Mutations in a nanobody designed against a bacterial NADPH-dependent oxidoreductase

The starting design was a 122-residue nanobody that sat against an NADPH-dependent oxidoreductase from Pseudomonadota, using all three CDR loops and part of its framework. All structures and outcomes described here came from computation, and none was measured in an assay.

Target sequence: MPAAQAASNDVVRNLLGHRSVRAYLPRAVPDEVLVAAIAAAQSASTSSNLQAWSVVTVTDPLRKARLAALAGKQRHVEEAPLFLAWVLDLSRLRRAGESKREATDGLDYLESFVVGAVDTTLAAQNAAVAFESFGLGLVFIGGMRNRPEAVARELGLPQSSMVLFGMCVGYPDPDQLPAIKPRLPQAVVLHREQYNVAAERGAVDTYDRCVFDYLRERGDAGGTWTDVAVERVRGPEALSGRDRLRDALSGLAFKLL

Starting nanobody sequence: QVQLQESGGGSVQAGGSLKLSCAASGRIYSIYSFGWFRQAPGQDREFVATIPRSGYTDYADSVKGRFTISRDNAKNTGYLQMNSLKPEDTAVYYCAAAAVDFDDDDDEDNYWGQGTQVTVSS

Modelled complex:
């Protein structure tokens, strides 16, 4: 485990135990756990109290199957007992302005999209911690951005909203529990006073060896963090259609001025 | 879906050489790592060699100096040159590949071939 051994409590231990769970028991997620996780999401920090997010729950198997197909046919999207679509939602603010006959032109600016993305992410991560504290497992699904207009239609989303990512939730299958992945050394990500690029010298190479050994121990083909990271961002082919995201967002009434 | 096909297996006398190939096909954006594993009867599958795109090549101690892994990125093909073969190298050899072809944010995509038999006679 990394440097967190210097300070700990039950919350930190829960956070450090995160792993992306993609195999679930068929057991349903209790509604009281869902309600608690959404209350946790609503307690997240939000810019100017704007609360620029919404969430759609999906348990219907046919809808999960259609969403799975849109996300690159990811089996765990179909198999999870609970799927959450986390919505970047500027539409409620637009409706609030309309009801008061006030302009909301600020929502057409990139700043408002950034606010919505941050708000949605903070809410979802609070819910994730809450789910995990109840013994549930989860994984985030970026594939909801592959064809965001089709996802919006499937879920009946209003204009000025989009599913930013999904979340599969369920009780982990103990026979398929993933290991906790190693992370970058803190010196690479934590900078004191000013950003120091030199602090990563050699540390990334050390991390690449750590990841390589981790993957070999698990019986994978191997590879390093650098291999995966560079390949993921090498060009538009690795983006699964998200290279066209700006155009799709325009079609959902995000002008991004 | 990525599919892997091994070839080049067969029988050889001790001290001989074989070259295995692993051709990747299907819907491939990129293969960032090829690996070779082997399984003798009654034993667990064991690591043999790996070649990531960035050159962090590694070998099992038992094959160092005798085996050489390589890759041809244009052909999406990995290779294992096996020299100075010994009877204990007898096994089914499996190719594995790590590739980008899905949109899972936290991805551990690892694909396997069906295996090719290598038999080394004393």
């Amino acid at each position: 485990m990394p440097a967190a051994q210097a300070a700990s409590n039950d919350v930190v231990r829960n956070l450090l135990g995160h792993r992306s769970v993609r195999a679930y028991l068929p057991r349903a997620v209790p509604d009281e756990v869902l309600v608690a996780a959404i209350a946790a999401a609503q307690s997240a920090s939000t810019s100017s109290n704007l609360q620029a997010w919404s969430v759609v729950t999906v348990t219907d198997p046919l809808r999960k199957a259609r969403l799975a197909a849109l996300a690159g046919k990811q089996r765990h999207v179909e198999e999870a007992p609970l799927f959450l679509a986390w919505v970047l939602d500027l539409s409620r603010l637009r409706r609030a302005g309309e009801s008061k006959r006030e302009a909301t032109d600020g929502l057409d600016y990139l700043e408002s999209f950034v606010v919505g993305a941050v708000d949605t992410t903070l809410a979802a991560q609070n819910a994730a911690v809450a789910f995990e504290s109840f013994g549930l497992g989860l994984v985030f699904i970026g594939g909801m951005r592959n064809r965001p207009e089709a996802v919006a239609r499937e879920l009946g989303l209003p204009q000025s909203s989009m599913v930013l990512f999904g979340m599969c939730v369920g009780y982990p299958d103990p026979d398929q529990l993933p290991a906790i992945k190693p992370r970058l050394p803190q010196a690479v990500v934590l900078h004191r006073e000013q950003y120091n690029v030199a602090a990563e010298r050699g540390a990334v190479d050390t991390y690449d060896r750590c990841v390589f050994d981790y993957l070999r121990e698990r019986g994978d083909a191997g590879g390093t963090w650098t291999d995966v990271a560079v390949e993921r961002v090498r060009g538009p082919e690795a983006l699964s259609g998200r290279d066209r995201l700006r155009d799709a967002l325009s079609g959902l009434a995000f002008k991004l001025l | 879906q990525v599919q892997l096909q091994e070839s080049g297996g067969g029988s050889v006398q001790a001290g001989g050489s074989l070259k295995l190939s692993c051709a990747a096909s299907g819907r491939i954006y990129s293969i960032y790592s090829f690996g070779w594993f082997r399984q003798a009867p009654g034993q667990d599958r064991e690591f043999v060699a790996t070649i990531p795109r960035s050159g962090y090549t590694d070998y099992a101690d038992s094959v160092k100096g005798r085996f050489t892994i390589s890759r041809d990125n244009a052909k999406n093909t990995g290779y294992l040159q096996m020299n100075s073969l010994k009877p204990e190298d007898t096994a089914v050899y499996y190719c594995a590949a790590a590739a980008v072809d899905f949109d899972d944010d936290d991805d551990e995509d690892n694909y396997w071939g069906q295996g090719t038999q290598v038999t080394v006679s004393s």

Numbering runs sequentially along each chain, not by an antibody scheme. Nanobody F37, F47, T50, Y56 and D58 covered the target's F212, R216 and G219 to A221, while S33 hydrogen-bonded to the backbone of target A221 and G222. Nanobody Y32, R53 and S54 met the target helix bearing D227 and E231. In the acidic CDR3, D105 and E108 formed salt bridges with target R242 and K181, respectively. Each step mutated the best design so far, called the reference, and was compared with it.

Step 1 made A97K in CDR3, and computed binding went down. Both alanine and lysine only grazed target A221, so the contacts did not explain the decline.

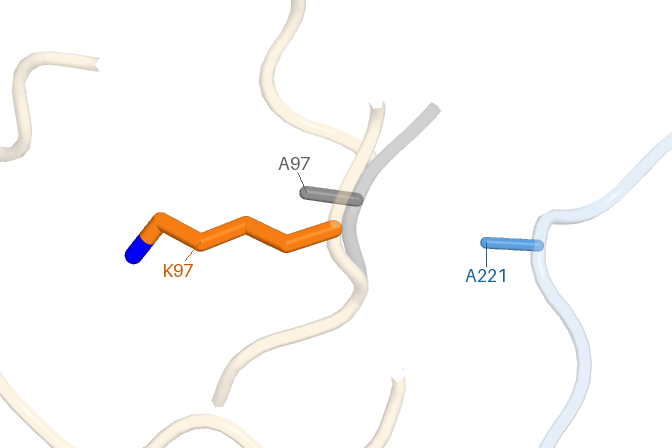
A97K beside target A221, with the old side chain in gray, the new one in orange and target residues in blue. Each close-up shows one of several predicted models, with close polar atoms joined by dashes; some don't hold up in repeat predictions, and the text doesn't count them.

In step 2, Y32E+S33R+P52H+D105G was predicted to be very harmful. No reliable pose emerged. The mutations removed the Y32 ring that lay against target D227, V228 and E231, the small S33 side chain next to the target backbone, and the D105 charge that paired with target R242. A glutamate facing acidic residues could plausibly be repelled, but no single cause was isolated.

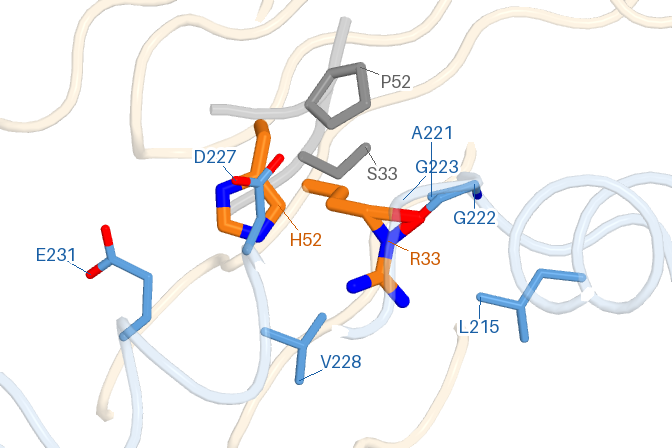
S33R and P52H near target A221 to G223, D227 and E231.

Step 3, S54F in CDR2, was predicted to be harmless, with about the same computed binding. The serine's side-chain hydrogen bond to target D227 gave way to ring contacts with target D227 and V230, while the backbone hydrogen bond persisted. Packing may have offset the lost polar contact. The mutation was not kept.

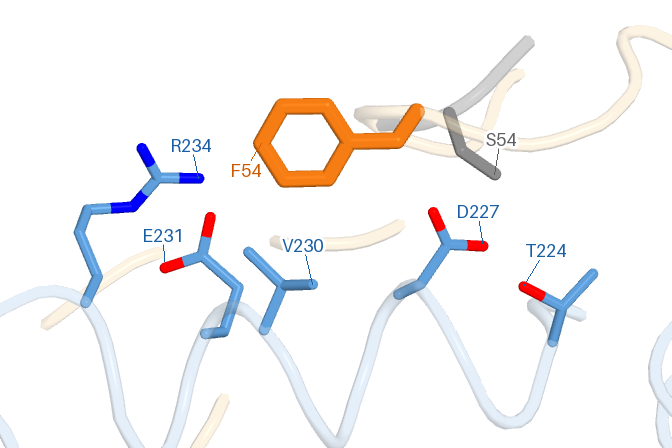
S54F near target D227 and V230.

Computed binding fell with Y56Q+F102M+D104Y+D106N in step 4, and the variant could not be placed with confidence. Y56 had rested against target R209, F212 and T224, whereas the mutated CDR3 residues had only brushed the target. Losing the tyrosine ring or the negative charges may have contributed.

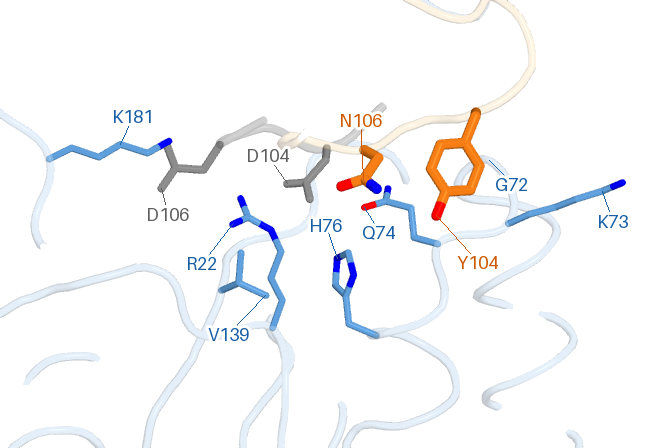
D104Y and D106N, laid onto the reference pose, near target R22, Q74, H76 and K181.

V100L, in step 5, left computed binding essentially unchanged. The longer CDR3 side chain contacted target R232 instead of E231, and nanobody Y32 lost its contact with target D227. This looked like an even exchange, and valine was retained.

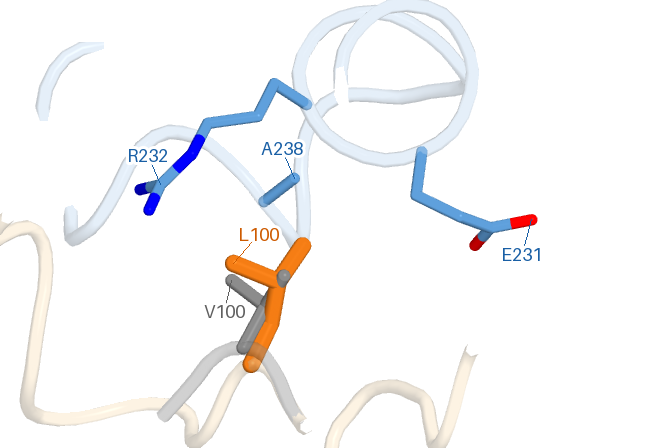
V100L near target E231, R232 and A238.

Step 6 combined T50M+P52N+D104N+D107Q and was predicted to be harmful. The resulting pose was too uncertain to interpret. T50 in CDR2 had touched target F212 and hydrogen-bonded to the backbone of target A221, a bond that a methionine side chain cannot donate. The other mutated residues had made little or no contact, although CDR3 again lost negative charge.

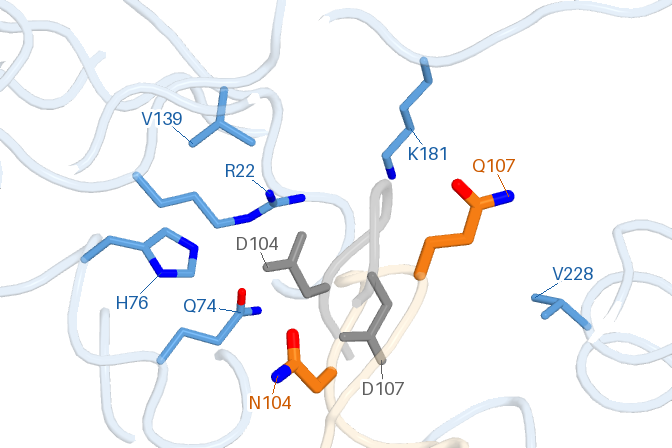
D104N and D107Q, laid onto the reference pose, near target R22, Q74 and K181.

With D109E in step 7, computed binding went up. Neither residue made a lasting contact with the target, but other parts of CDR3 gained some: V100 reached target R232, the D101 backbone hydrogen-bonded to that arginine, and F102 settled against target A238. The longer side chain kept the charge and may have acted indirectly, by shifting the loop. This design became the reference.

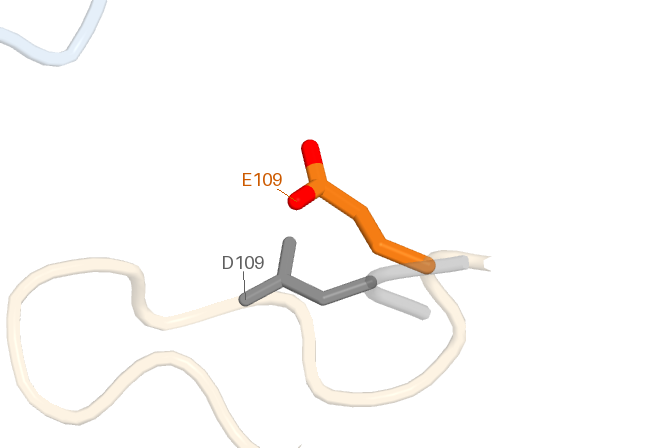
D109E, with no target residue close enough to be drawn.

Step 8 tested F102L, which lowered computed binding. Phenylalanine had lain against target E237 and A238, with its backbone hydrogen-bonded to target S240, and leucine kept only the E237 contact. The backbone bonds from nanobody D101 and D104 to target R232 also disappeared, suggesting that leucine seated this stretch of the loop less well.

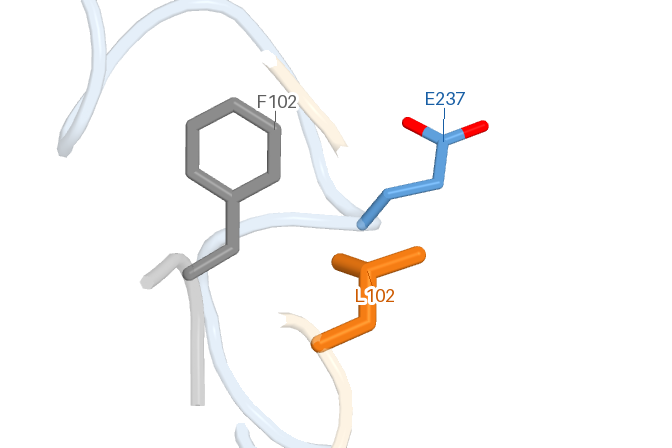
F102L beside target E237, with the old nanobody laid onto the new pose.

R53K+V100W+E108W+N110V sent computed binding sharply down in step 9. K53 preserved the salt bridge to target E231, and W100 touched target R232 and A238. However, W108 traded salt bridges with target K181 and R218 for packing around target L215 and V228, and V110 could not retain the hydrogen bond to target D220. Framework F37 also left target D220 and A221. The added hydrophobic bulk apparently did not make up for these losses.

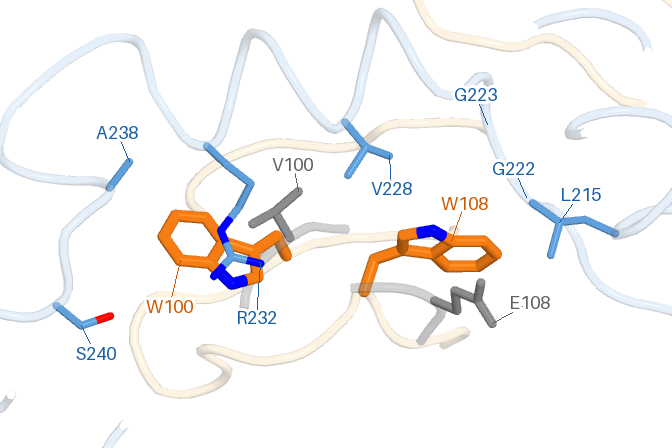
E108W and V100W near target L215, V228, R232 and A238.

In step 10, Y56T+F102Y+D107R+E108T was predicted to be harmful. T56 lost the tyrosine's contacts with target R209, F212 and T224, while Y102 kept those with target A238 and S240. The salt bridges of D107 and E108 vanished, and R107 lay near target R22, a like charge. Poorer charge matching was a plausible cause, though it could not be separated from the loss of Y56.

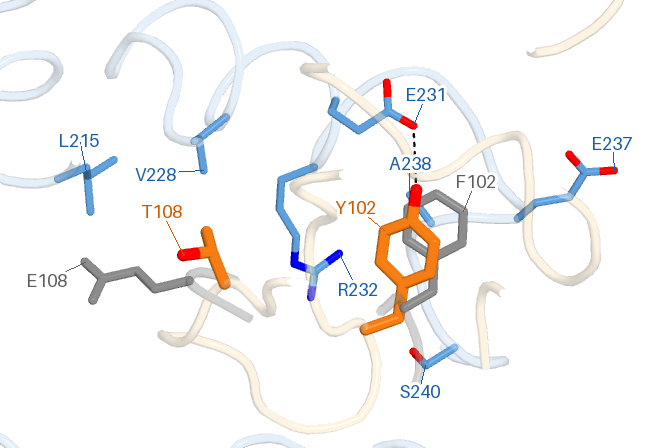
F102Y and E108T near target V228, R232, A238 and S240.

Computed binding dropped in step 11 with N110T, at the end of CDR3. Asparagine had hydrogen-bonded to target D220, whereas threonine here only rested against target A221. Nanobody D107 gained a salt bridge to target R22, but the D101 backbone lost its bond to target R232. In this sequence background, the mutation seemed to rearrange the loop unfavorably.

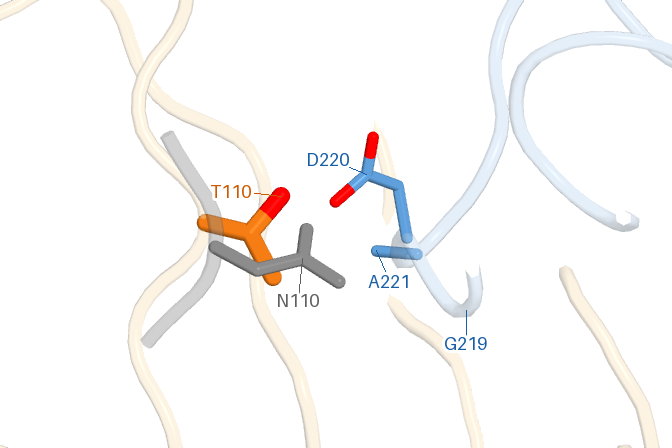
N110T beside target G219, D220 and A221.

Step 12, P52K+D58G+F102Y+D103P, was predicted to be severely harmful and yielded no dependable pose. D58G removed a salt bridge to target R216 and a contact with target F212. P52K put a long, charged side chain where proline had lain against target G223, and D103P would be expected to restrict the CDR3 backbone. Their separate effects remained unknown.

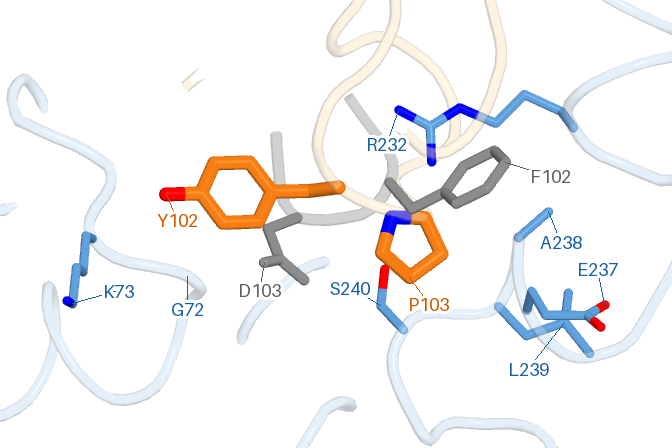
F102Y and D103P, laid onto the reference pose, near target G72, A238 and S240.

A98G+D101N+F102D+N110T raised computed binding in step 13. D102 replaced aromatic packing with a side-chain hydrogen bond to target S240 and a backbone bond to target R242. G98 stayed marginal, and N101 lost the bond to target R232. T110 hydrogen-bonded to target D220, which it had not done in step 11, so its behavior appeared to depend on the accompanying mutations. In CDR1, Y29 gained contacts with target E237 and A238 and Y32 bonded to target D220, while S30 released target E231. No mutation could be credited alone, and all four entered the new reference.

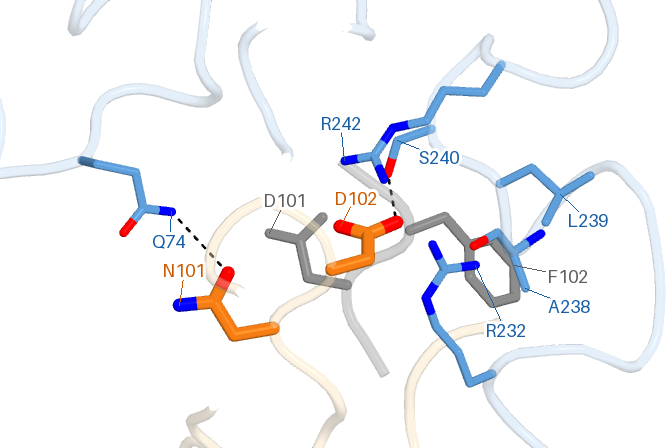
F102D and D101N near target R232, S240 and R242, with the old nanobody laid onto the new pose.

Step 14 introduced D106F, and computed binding went down. The aspartate had hydrogen-bonded to target S20 and formed salt bridges with target K181 and R183. Phenylalanine retained only a backbone bond to K181, probably because a nonpolar ring cannot satisfy this polar, positively charged site.

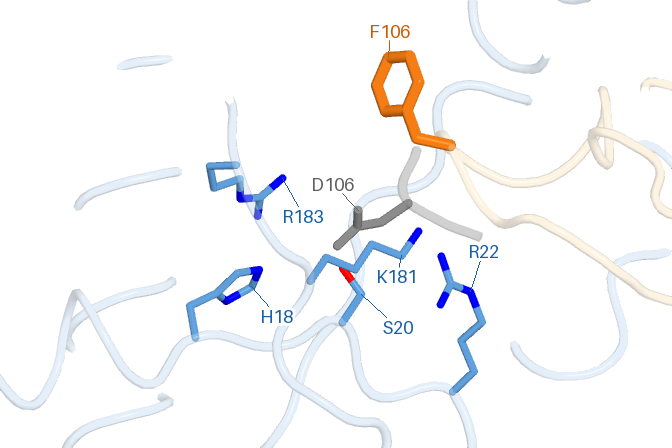
D106F near target S20, R22, K181 and R183.

A large fall in computed binding followed Y29L+P52S+N101D+E108V in step 15. L29 no longer reached target E237, and V108 lost the salt bridge to target K181. S52 gained a hydrogen bond to target D227 and D101 skimmed target R232, but nanobody Y32 lost its bond to target D220, and R53 lay less closely against the target helix. The damage may have been spread across the loops.

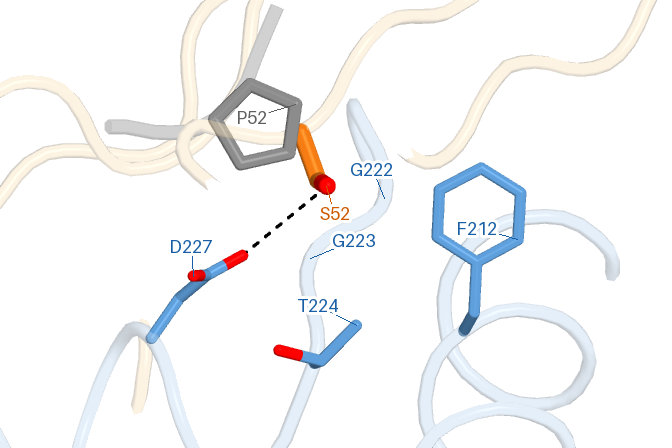
P52S near target F212, G223 and D227.

For step 16, R27H+D58M+D105E+T110K was predicted to be strongly harmful. H27 gave up only a faint contact, and M58 still touched target F212. E105 moved from target F140 to hydrogen-bond with target H18 and S20, and K110 bonded to the backbone of target R218 instead of to D220. Nanobody Y29 lost target A238, and the D106 backbone lost target R22. These modest shifts did not clearly account for so large a decline.

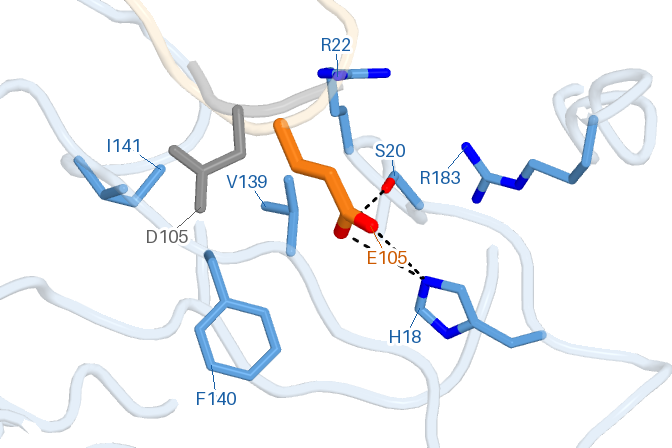
D105E near target H18, S20 and F140.

Step 17 made Y29L+F34H+G98F+T110S, and computed binding dropped steeply. No trustworthy pose was obtained. G98 had sat just beside target D220 and A221, where a phenyl ring might not fit, and the mutations also replaced Y29 and T110, both in contact with the target. Crowding was one possible explanation, but it was not tested alone.

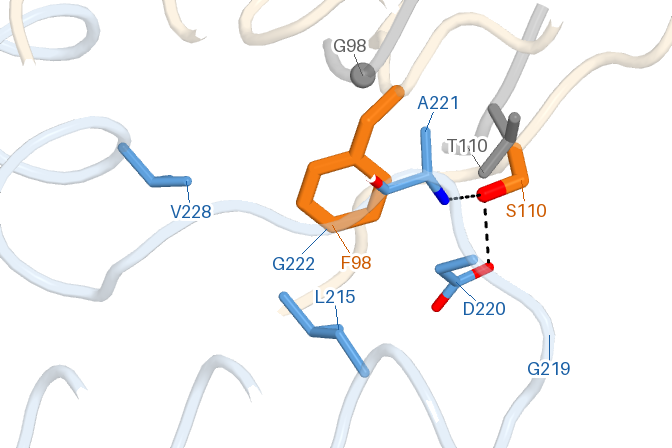
G98F and T110S near target G219 to G222.

The best design overall was that of step 13, carrying A98G+D101N+F102D+D109E+N110T relative to the start. Its computed binding was far above that of the starting design, although the predicted interface was only moderately confident.

Final nanobody sequence: QVQLQESGGGSVQAGGSLKLSCAASGRIYSIYSFGWFRQAPGQDREFVATIPRSGYTDYADSVKGRFTISRDNAKNTGYLQMNSLKPEDTAVYYCAAGAVNDDDDDDEETYWGQGTQVTVSS

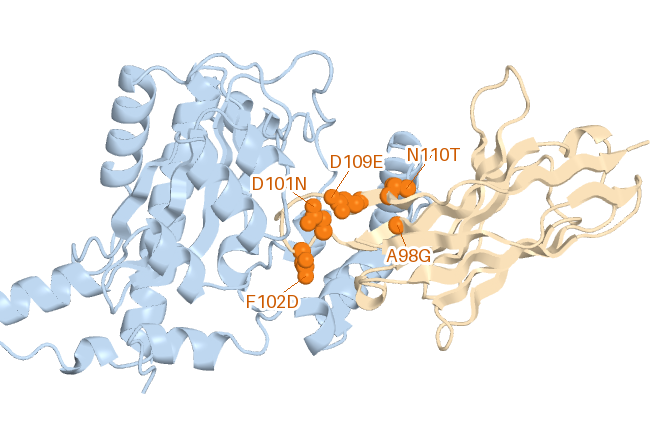
The final complex, with the target in pale blue, the nanobody in pale orange and the side chains that differ from the start as orange spheres.

Taken together, the predictions favored an acidic CDR3 facing the target's basic patch, with nanobody D104 and D107 at target R22, D106 at K181 and R183, and E108 at K181. Only D106 among these was tested alone. Glutamate was preferred to aspartate at nanobody position 109, apparently for an indirect reason. Aspartate at 102 and threonine at 110 were favored as part of a combination, offering hydrogen bonds to target S240 and D220, respectively.

The rest of the modelled interface rested on aromatic nanobody residues at 29, 32, 37, 47 and 56, small hydroxyl side chains at 33 and 50 against the target backbone at G222 and A221, and R53 opposite target E231. These roles were inferred from contacts and combined mutations. Phenylalanine at 54 and leucine at 100 were tolerated in the starting design without gain. The predictions argued against lysine at 97, leucine at 102, phenylalanine at 106 and threonine at 110 on its own, and more tentatively against stripping negative charge from positions 104 to 108 or placing bulky side chains against the target's D220 to G223 loop.